# Mutations in a minibinder against a winged helix-turn-helix protein

The target is a winged helix-turn-helix domain-containing protein from Phascolarctobacterium.

Target sequence: MSYVAPQKFHVKVRVYNEEIAFGKGIAQILALVQRRGSLAAAYKEMGMSSSKAWKILHRAEADLGYPLLKGVSGGAHGGGTVLTPEGEELLAKFTAFDHAVQSFAQATFQKVFGQGQEKQPKNPQ

Starting binder sequence: SETDEEVEELFEYYGENDMIEFLADMVLENLDLIFEDEEKRKELKKLIEEGSKESFKEIVKILREEFGGLSIEEIMEKLAELYDEFYDDEDF

A model of the two together, with the target as the first chain:
């Protein structure tokens, strides 16, 4: 049996200053906070423990040097959580960067691992 | 008081109801690891069920006594360190 090209790939994107700090997990938390107005709602929707959410957010903020979240006063709800302006910008730029990298990786994967391979129909003519 | 000031700072950072739920969840995740005394565990569970701002302040007071007067942020860091997390391939 000779070479057979792999059919799938996986790429993880992270951004940071000193220590690995901000990846897809934190980006998902921020996007959910942006939609829900609540950190607790965000980590629960992801099935993530509160301890893990605190740890990854705290480590990201410590590495980046600015807060990503801030509290807002709520009347009947007693307040919730929104993104800081820095958090909004980071989320938007990370999302754009990750999308571009994933798109390039997909195209490159097909070019490199599809080269010299010709797909045959299951019912040949 | 120092506890009252710290609580108000946390509420500015996370919002009052969100912070109450957040700390309550972290305490429940680590309850058996923090407190061997069953009566103390029952007391904390009751305060969490009450869910008021006043019960939250009492939870903070109990935690500060247990951790030798550390700030709530320092206590939350220790709770996160104690938590036995399943690591998967998710990014931070």
């Amino acid at each position: 049996m000779s070479y057979v090209a792999p059919q799938k790939f996986h790429v993880k994107v992270r951004v940071y200053n000193e220590e690995i700090a901000f990846g897809k997990g934190i980006a998902q938390i921020l996007a959910l906070v942006q939609r829900r107005g609540s950190l607790a709602a965000a980590y629960k929707e992801m099935g993530m423990s509160s301890s893990k959410a605190w740890k990854i957010l705290h480590r990201a903020e410590a590495d980046l040097g600015y807060p990503l979240l801030k509290g807002v006063s709520g009347g009947a709800h007693g307040g919730g959580t929104v993104l800081t302006p820095e958090g909004e910008e980071l989320l938007a730029k990370f999302t754009a960067f990750d999308h571009a990298v994933q798109s390039f990786a997909q195209a490159t994967f097909q070019k490199v691992f599809g080269q010299g391979q010709e797909k045959q129909p299951k019912n040949p003519q | 008081s120092e506890t009252d000031e710290e609580v108000e700072e946390l509420f500015e950072y996370y919002g009052e109801n969100d912070m109450i739920e957040f700390l309550a969840d972290m305490v429940l995740e680590n309850l058996d690891l923090i407190f061997e005394d069953e009566e103390k565990r029952k007391e904390l569970k009751k305060l969490i069920e009450e869910g008021s701002k006043e019960s939250f302040k009492e939870i903070v007071k109990i935690l500060r006594e247990e951790f030798g007067g550390l700030s709530i942020e320092e206590i939350m860091e220790k709770l996160a360190e104690l938590y036995d997390e399943f690591y998967d391939d998710e990014d931070f």

All structures and outcomes here are computed predictions, and none has been measured.

Round 1. The binder with E16A and N17T is a weaker predicted hit than the starting sequence, which remains the parent. In binder helix 2, A16 loses the backbone hydrogen bond from E16 to target G78, while T17 bonds to the backbone of target G78 instead of H77. The hold on this target loop probably loosens, though either mutation could be responsible.

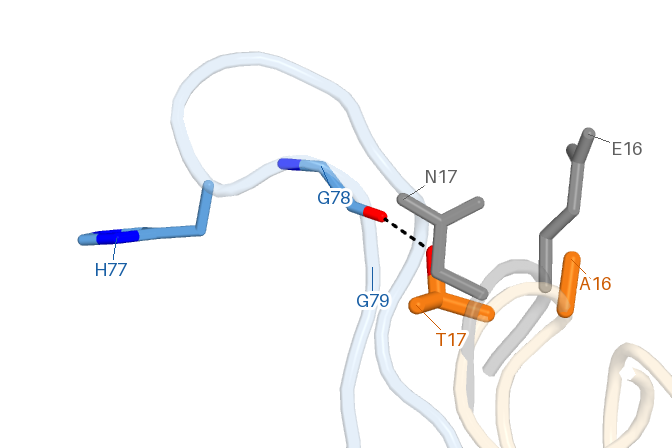
E16A and N17T near target H77, G78 and G79, with old side chains in gray, new ones in orange and target residues in blue. The close-ups each come from a single predicted structure, whose polar contacts are dashed; the discussion ignores those that don't recur across predictions.

Round 2. As a variant of the parent sequence, E29S is predicted to be a weaker binder. Binder E29, in helix 2, hydrogen-bonds to the backbone and side chains of target S50 and S51. The variant cannot be placed reliably, but serine is probably too short to replace a carboxylate here.

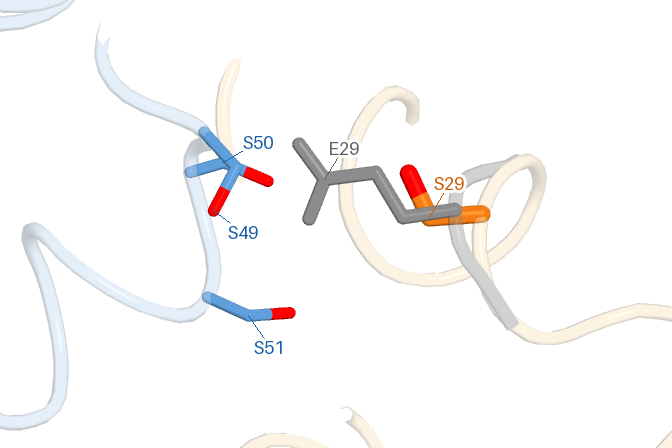
E29S beside target S49, S50 and S51.

Round 3. What F22W and E29R do is sharply reduce predicted binding. In helix 2 of the parent, F22 nestles among target L39, Y43, S50 and W54, while the variant's position is uncertain. Tryptophan may be too bulky, and arginine cannot accept hydrogen bonds as E29 does, but the effects are not separated.

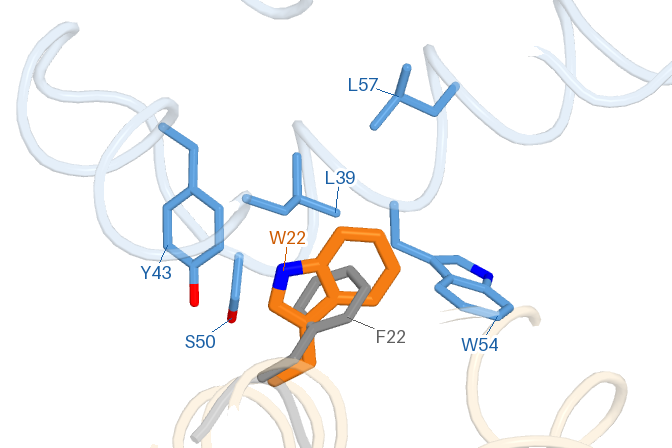
F22W among target L39, Y43, S50, W54 and L57.

Round 4. With E85K, affinity for the target is expected to decrease. Neither glutamate nor lysine at this binder loop position keeps a lasting contact with the target, so the contacts do not explain the loss.

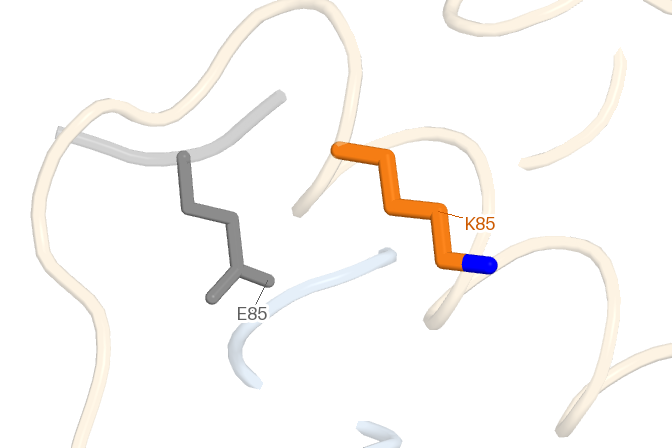
E85K, with the old binder laid onto the new pose and no target residue near enough to draw.

Round 5. The binder with Y13L and E73F is a predicted hit comparable to the parent sequence, which is retained. In binder helix 1, L13 preserves the backbone hydrogen bond to target G71. In helix 5, F73 rests against target W54 and H58, where E73 only grazed W54, and elsewhere binder F92 meets target R14. The added contacts bring no net gain.

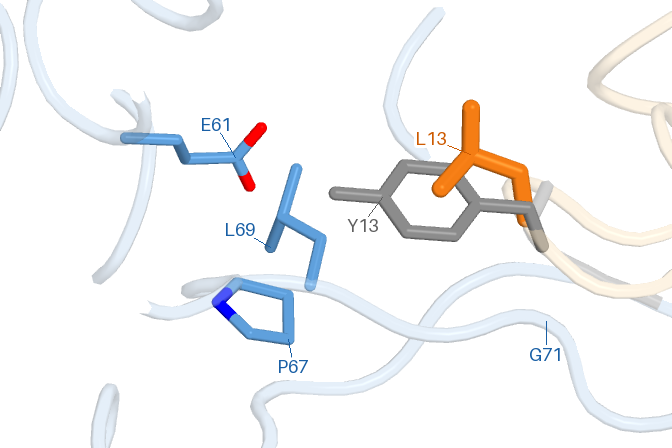
Y13L near target E61, P67, L69 and G71.

Round 6. As a variant of the parent sequence, E16D with E90T is a far weaker binder in the prediction. Binder E16 bonds through its backbone to target G78, and binder loop residue E90 only brushes target K52. No reliable arrangement emerges for the variant, and these modest contacts leave the size of the loss unexplained.

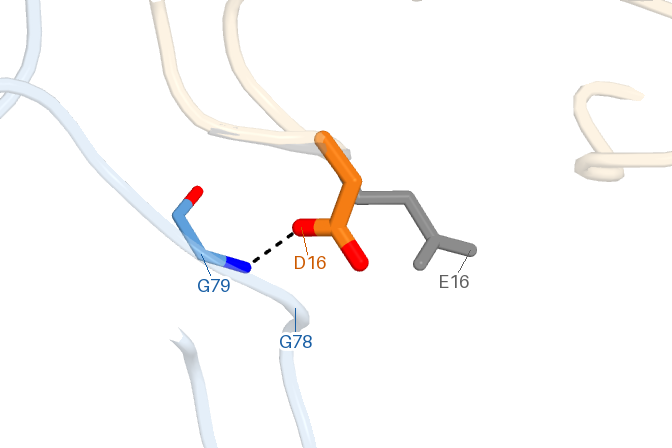
E16D beside target G78 and G79.

Round 7. What F92Y does is boost predicted binding, and the variant becomes the parent sequence. At the binder's C terminus, F92 only skims target R14, K52 and I56. Y92 lies against target I56 and forms backbone hydrogen bonds with target G23 and I26. Since these bonds do not use the new hydroxyl, tyrosine probably helps by seating the tail differently. The gain comes despite lost contacts from binder E16, M26 and E29 to target G78, S51 and S49, respectively.

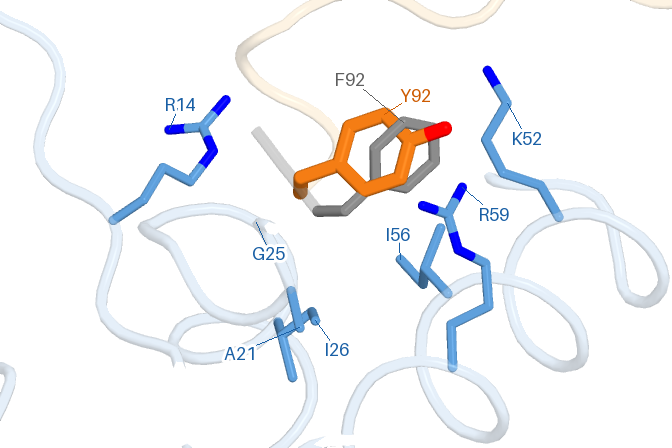
F92Y with target R14, I26, K52 and I56.

Round 8. With Y13K, affinity is expected to stay put, and the parent sequence stands. Binder K13 gives up the ring's contact with target P67 but keeps the backbone bond to target G71, while binder Y92 gains contact with target R14. As with leucine, the main chain seems to matter more here than the side chain.

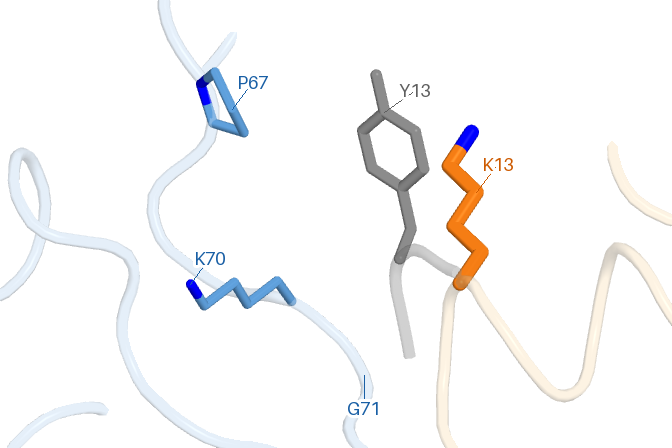
Y13K near target P67, K70 and G71.

Round 9. The binder with D89F is a far weaker predicted hit than the parent sequence. In the parent's tail, D89 forms a salt bridge with target K12 and a backbone hydrogen bond to target R14. The variant has no well-defined placement, plausibly because phenylalanine offers these basic residues no countercharge.

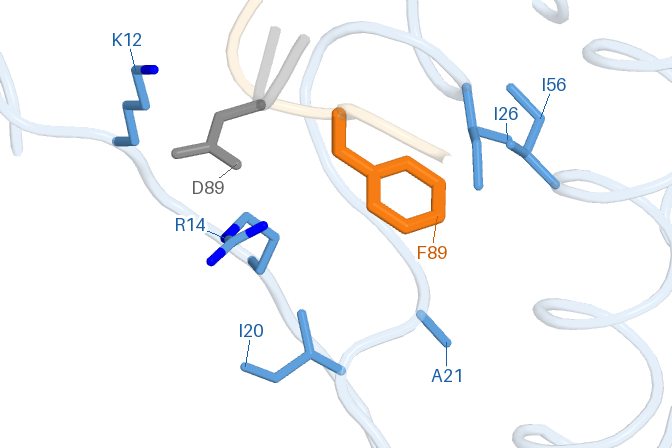
D89F near target K12, R14, I20 and I26.

Round 10. As a variant of the parent sequence, D91Y is predicted to bind far more weakly. Binder D91, also in the tail, forms a salt bridge with target K52, which Y91 hardly reaches. Losing this charge pair probably outweighs the restored contact between binder M26 and target S51.

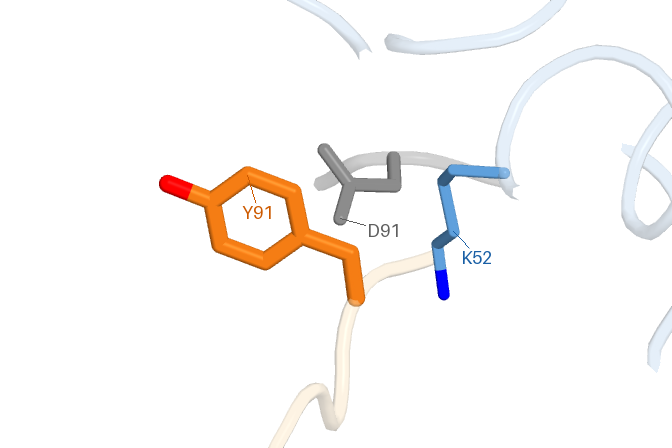
D91Y beside target K52, with the old binder laid onto the new pose.

Round 11. Together, D25E and E85R greatly reduce predicted binding. Binder D25, in helix 2, hydrogen-bonds to target Y43 and pairs with target K44. In the current parent, E85 bonds to target S49 and lies against target K52. The variant's contacts are uncertain: the longer E25 may misalign its carboxylate, R85 may be repelled by the target's K52, or both.

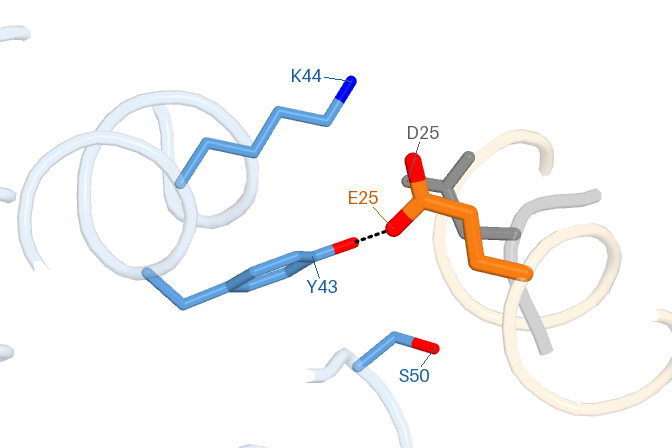
D25E near target Y43, K44 and S50.

Round 12. With E21V and E73L, affinity is expected to increase, and both mutations enter the parent sequence. In binder helix 2, V21 keeps the contact with target A40 but gives up a salt bridge to target K44. Binder L73 settles against target W54, and binder Y14 gains contact with target L69. Nonpolar side chains may suit these surfaces better, but neither mutation is tested alone, and F73 reached the same tryptophan in round 5 without net benefit.

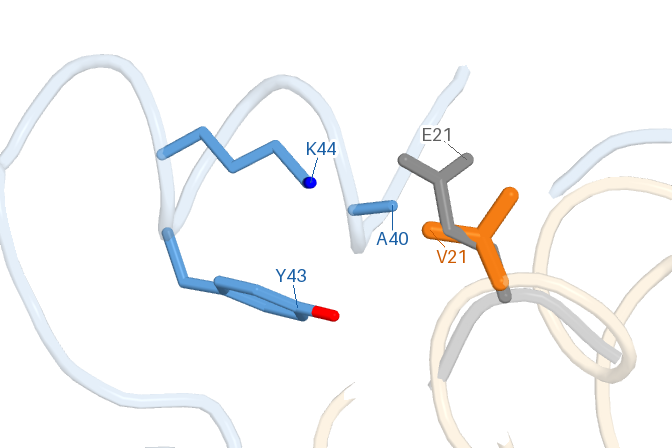
E21V near target A40, Y43 and K44.

Round 13. The binder with E81I is a far weaker predicted hit than the parent sequence. In binder helix 5, E81 only grazes target K55, and I81 holds no lasting contact. Nearby, binder A80 parts from target S51 and K55, and binder E85 loses its bond to target S49. Binder M26 and N30 gain contacts with target S51, and binder Y83 with target S49, so the loss may reflect a shift in this part of the interface.

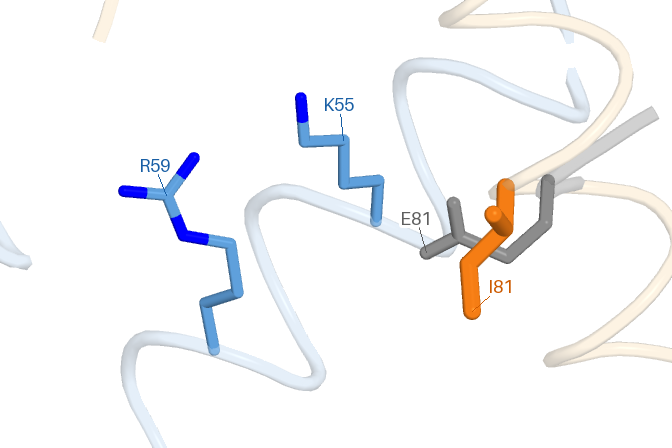
E81I near target K55 and R59.

Round 14. As a variant of the parent sequence, Y13K with F22L is a stronger predicted binder, and both mutations are carried forward. Binder L22 keeps contact with target Y43 and W54 but not L39 or S50. Binder K13 retains its backbone bond to target G71. Around target W54, binder residues 13 and 73 lose contact, Y14 gains a hydrogen bond, and E77 trades one for packing. Y13K alone was neutral on an earlier parent, which suggests, without proving, that the smaller L22 allows a better fit.

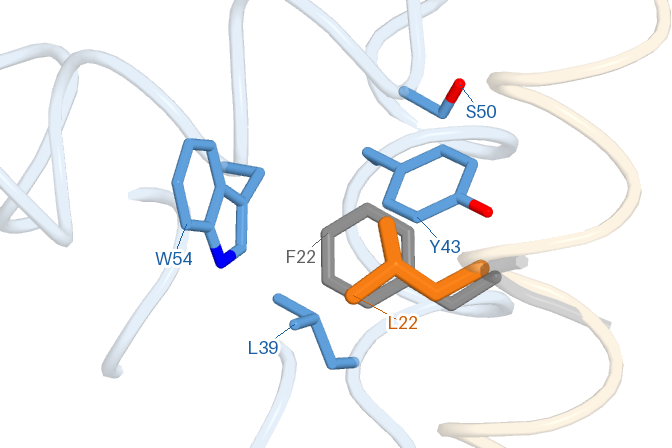
F22L among target L39, Y43, S50 and W54.

Round 15. What L79D does is cut predicted binding steeply. Binder L79, in helix 5, scarcely meets target S51, and the variant cannot be positioned with confidence. Direct contacts explain little, although a charge in place of leucine could disturb the binder's own fold.

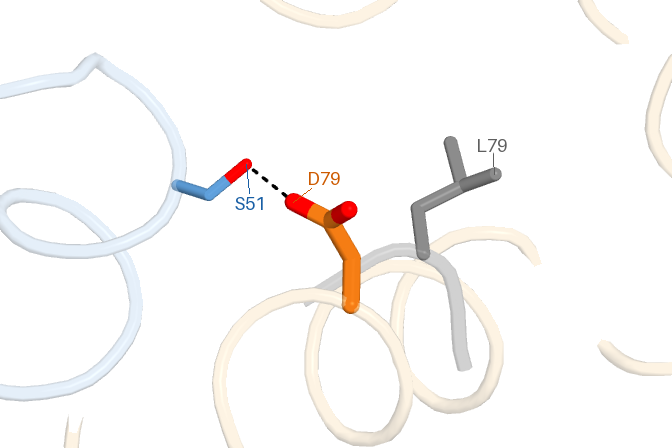
L79D near target S51.

Round 16. With E81D, affinity is expected to hold steady, and the parent sequence is kept. Binder E81 now forms a salt bridge with target K55, and D81 preserves it, while binder K13 gains one with target E61. Set beside E81I, this suggests that charge matters more than length at position 81.

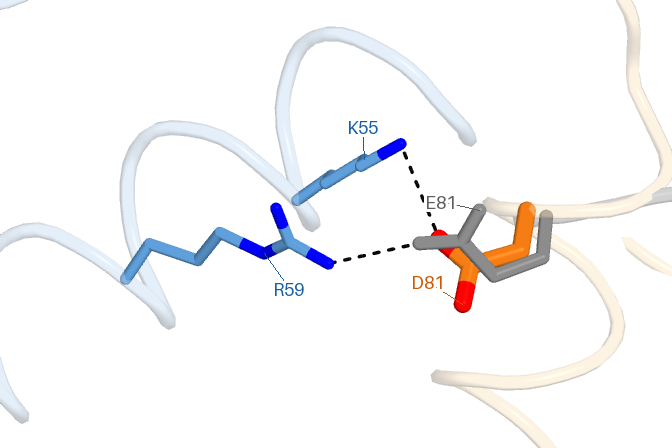
E81D near target K55 and R59.

The best design comes from round 14 and carries Y13K, E21V, F22L, E73L and F92Y. It is predicted to bind far better than the starting sequence, with a confidently modelled interface.

Final binder sequence: SETDEEVEELFEKYGENDMIVLLADMVLENLDLIFEDEEKRKELKKLIEEGSKESFKEIVKILREEFGGLSILEIMEKLAELYDEFYDDEDY

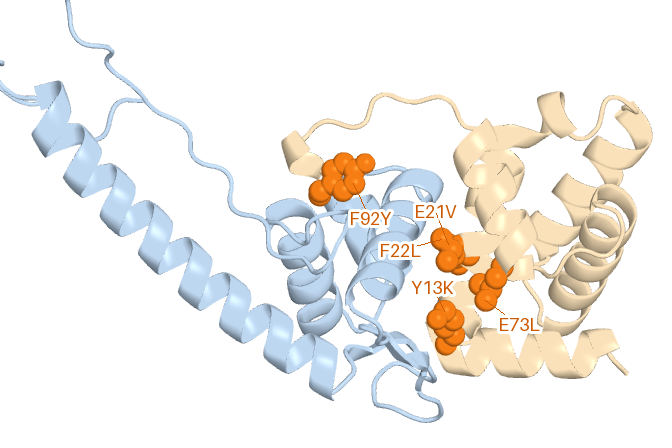
The final complex, with the target in pale blue, the binder in pale orange and side chains that differ from the start as orange spheres.

The predictions favor a binder whose helix 2 combines carboxylates with moderately sized nonpolar groups. Binder D18, never mutated, bonds to target S38 and T81, D25 engages target Y43 and K44, and E29 holds target S50 and S51. Binder V21 covers target A40, while binder Y14, L22, M26, M76 and E77 surround target W54. The support for V21, L22 and L73 comes only from paired mutations. Binder position 13 bonds through its backbone and tolerates quite different side chains.

Toward the binder's C terminus, the predictions favor acids at 81, 89 and 91, facing target K55, K12 and K52 respectively, and tyrosine at 92 against target I56. They disfavor replacing those acids with nonpolar or aromatic residues, shortening E29 to serine, placing a positive charge at 85 or putting aspartate at 79. Tryptophan at 22, arginine at 29, glutamate at 25 and the mutations tried at 16, 17 and 90 also call for caution, though each appears only as part of a pair.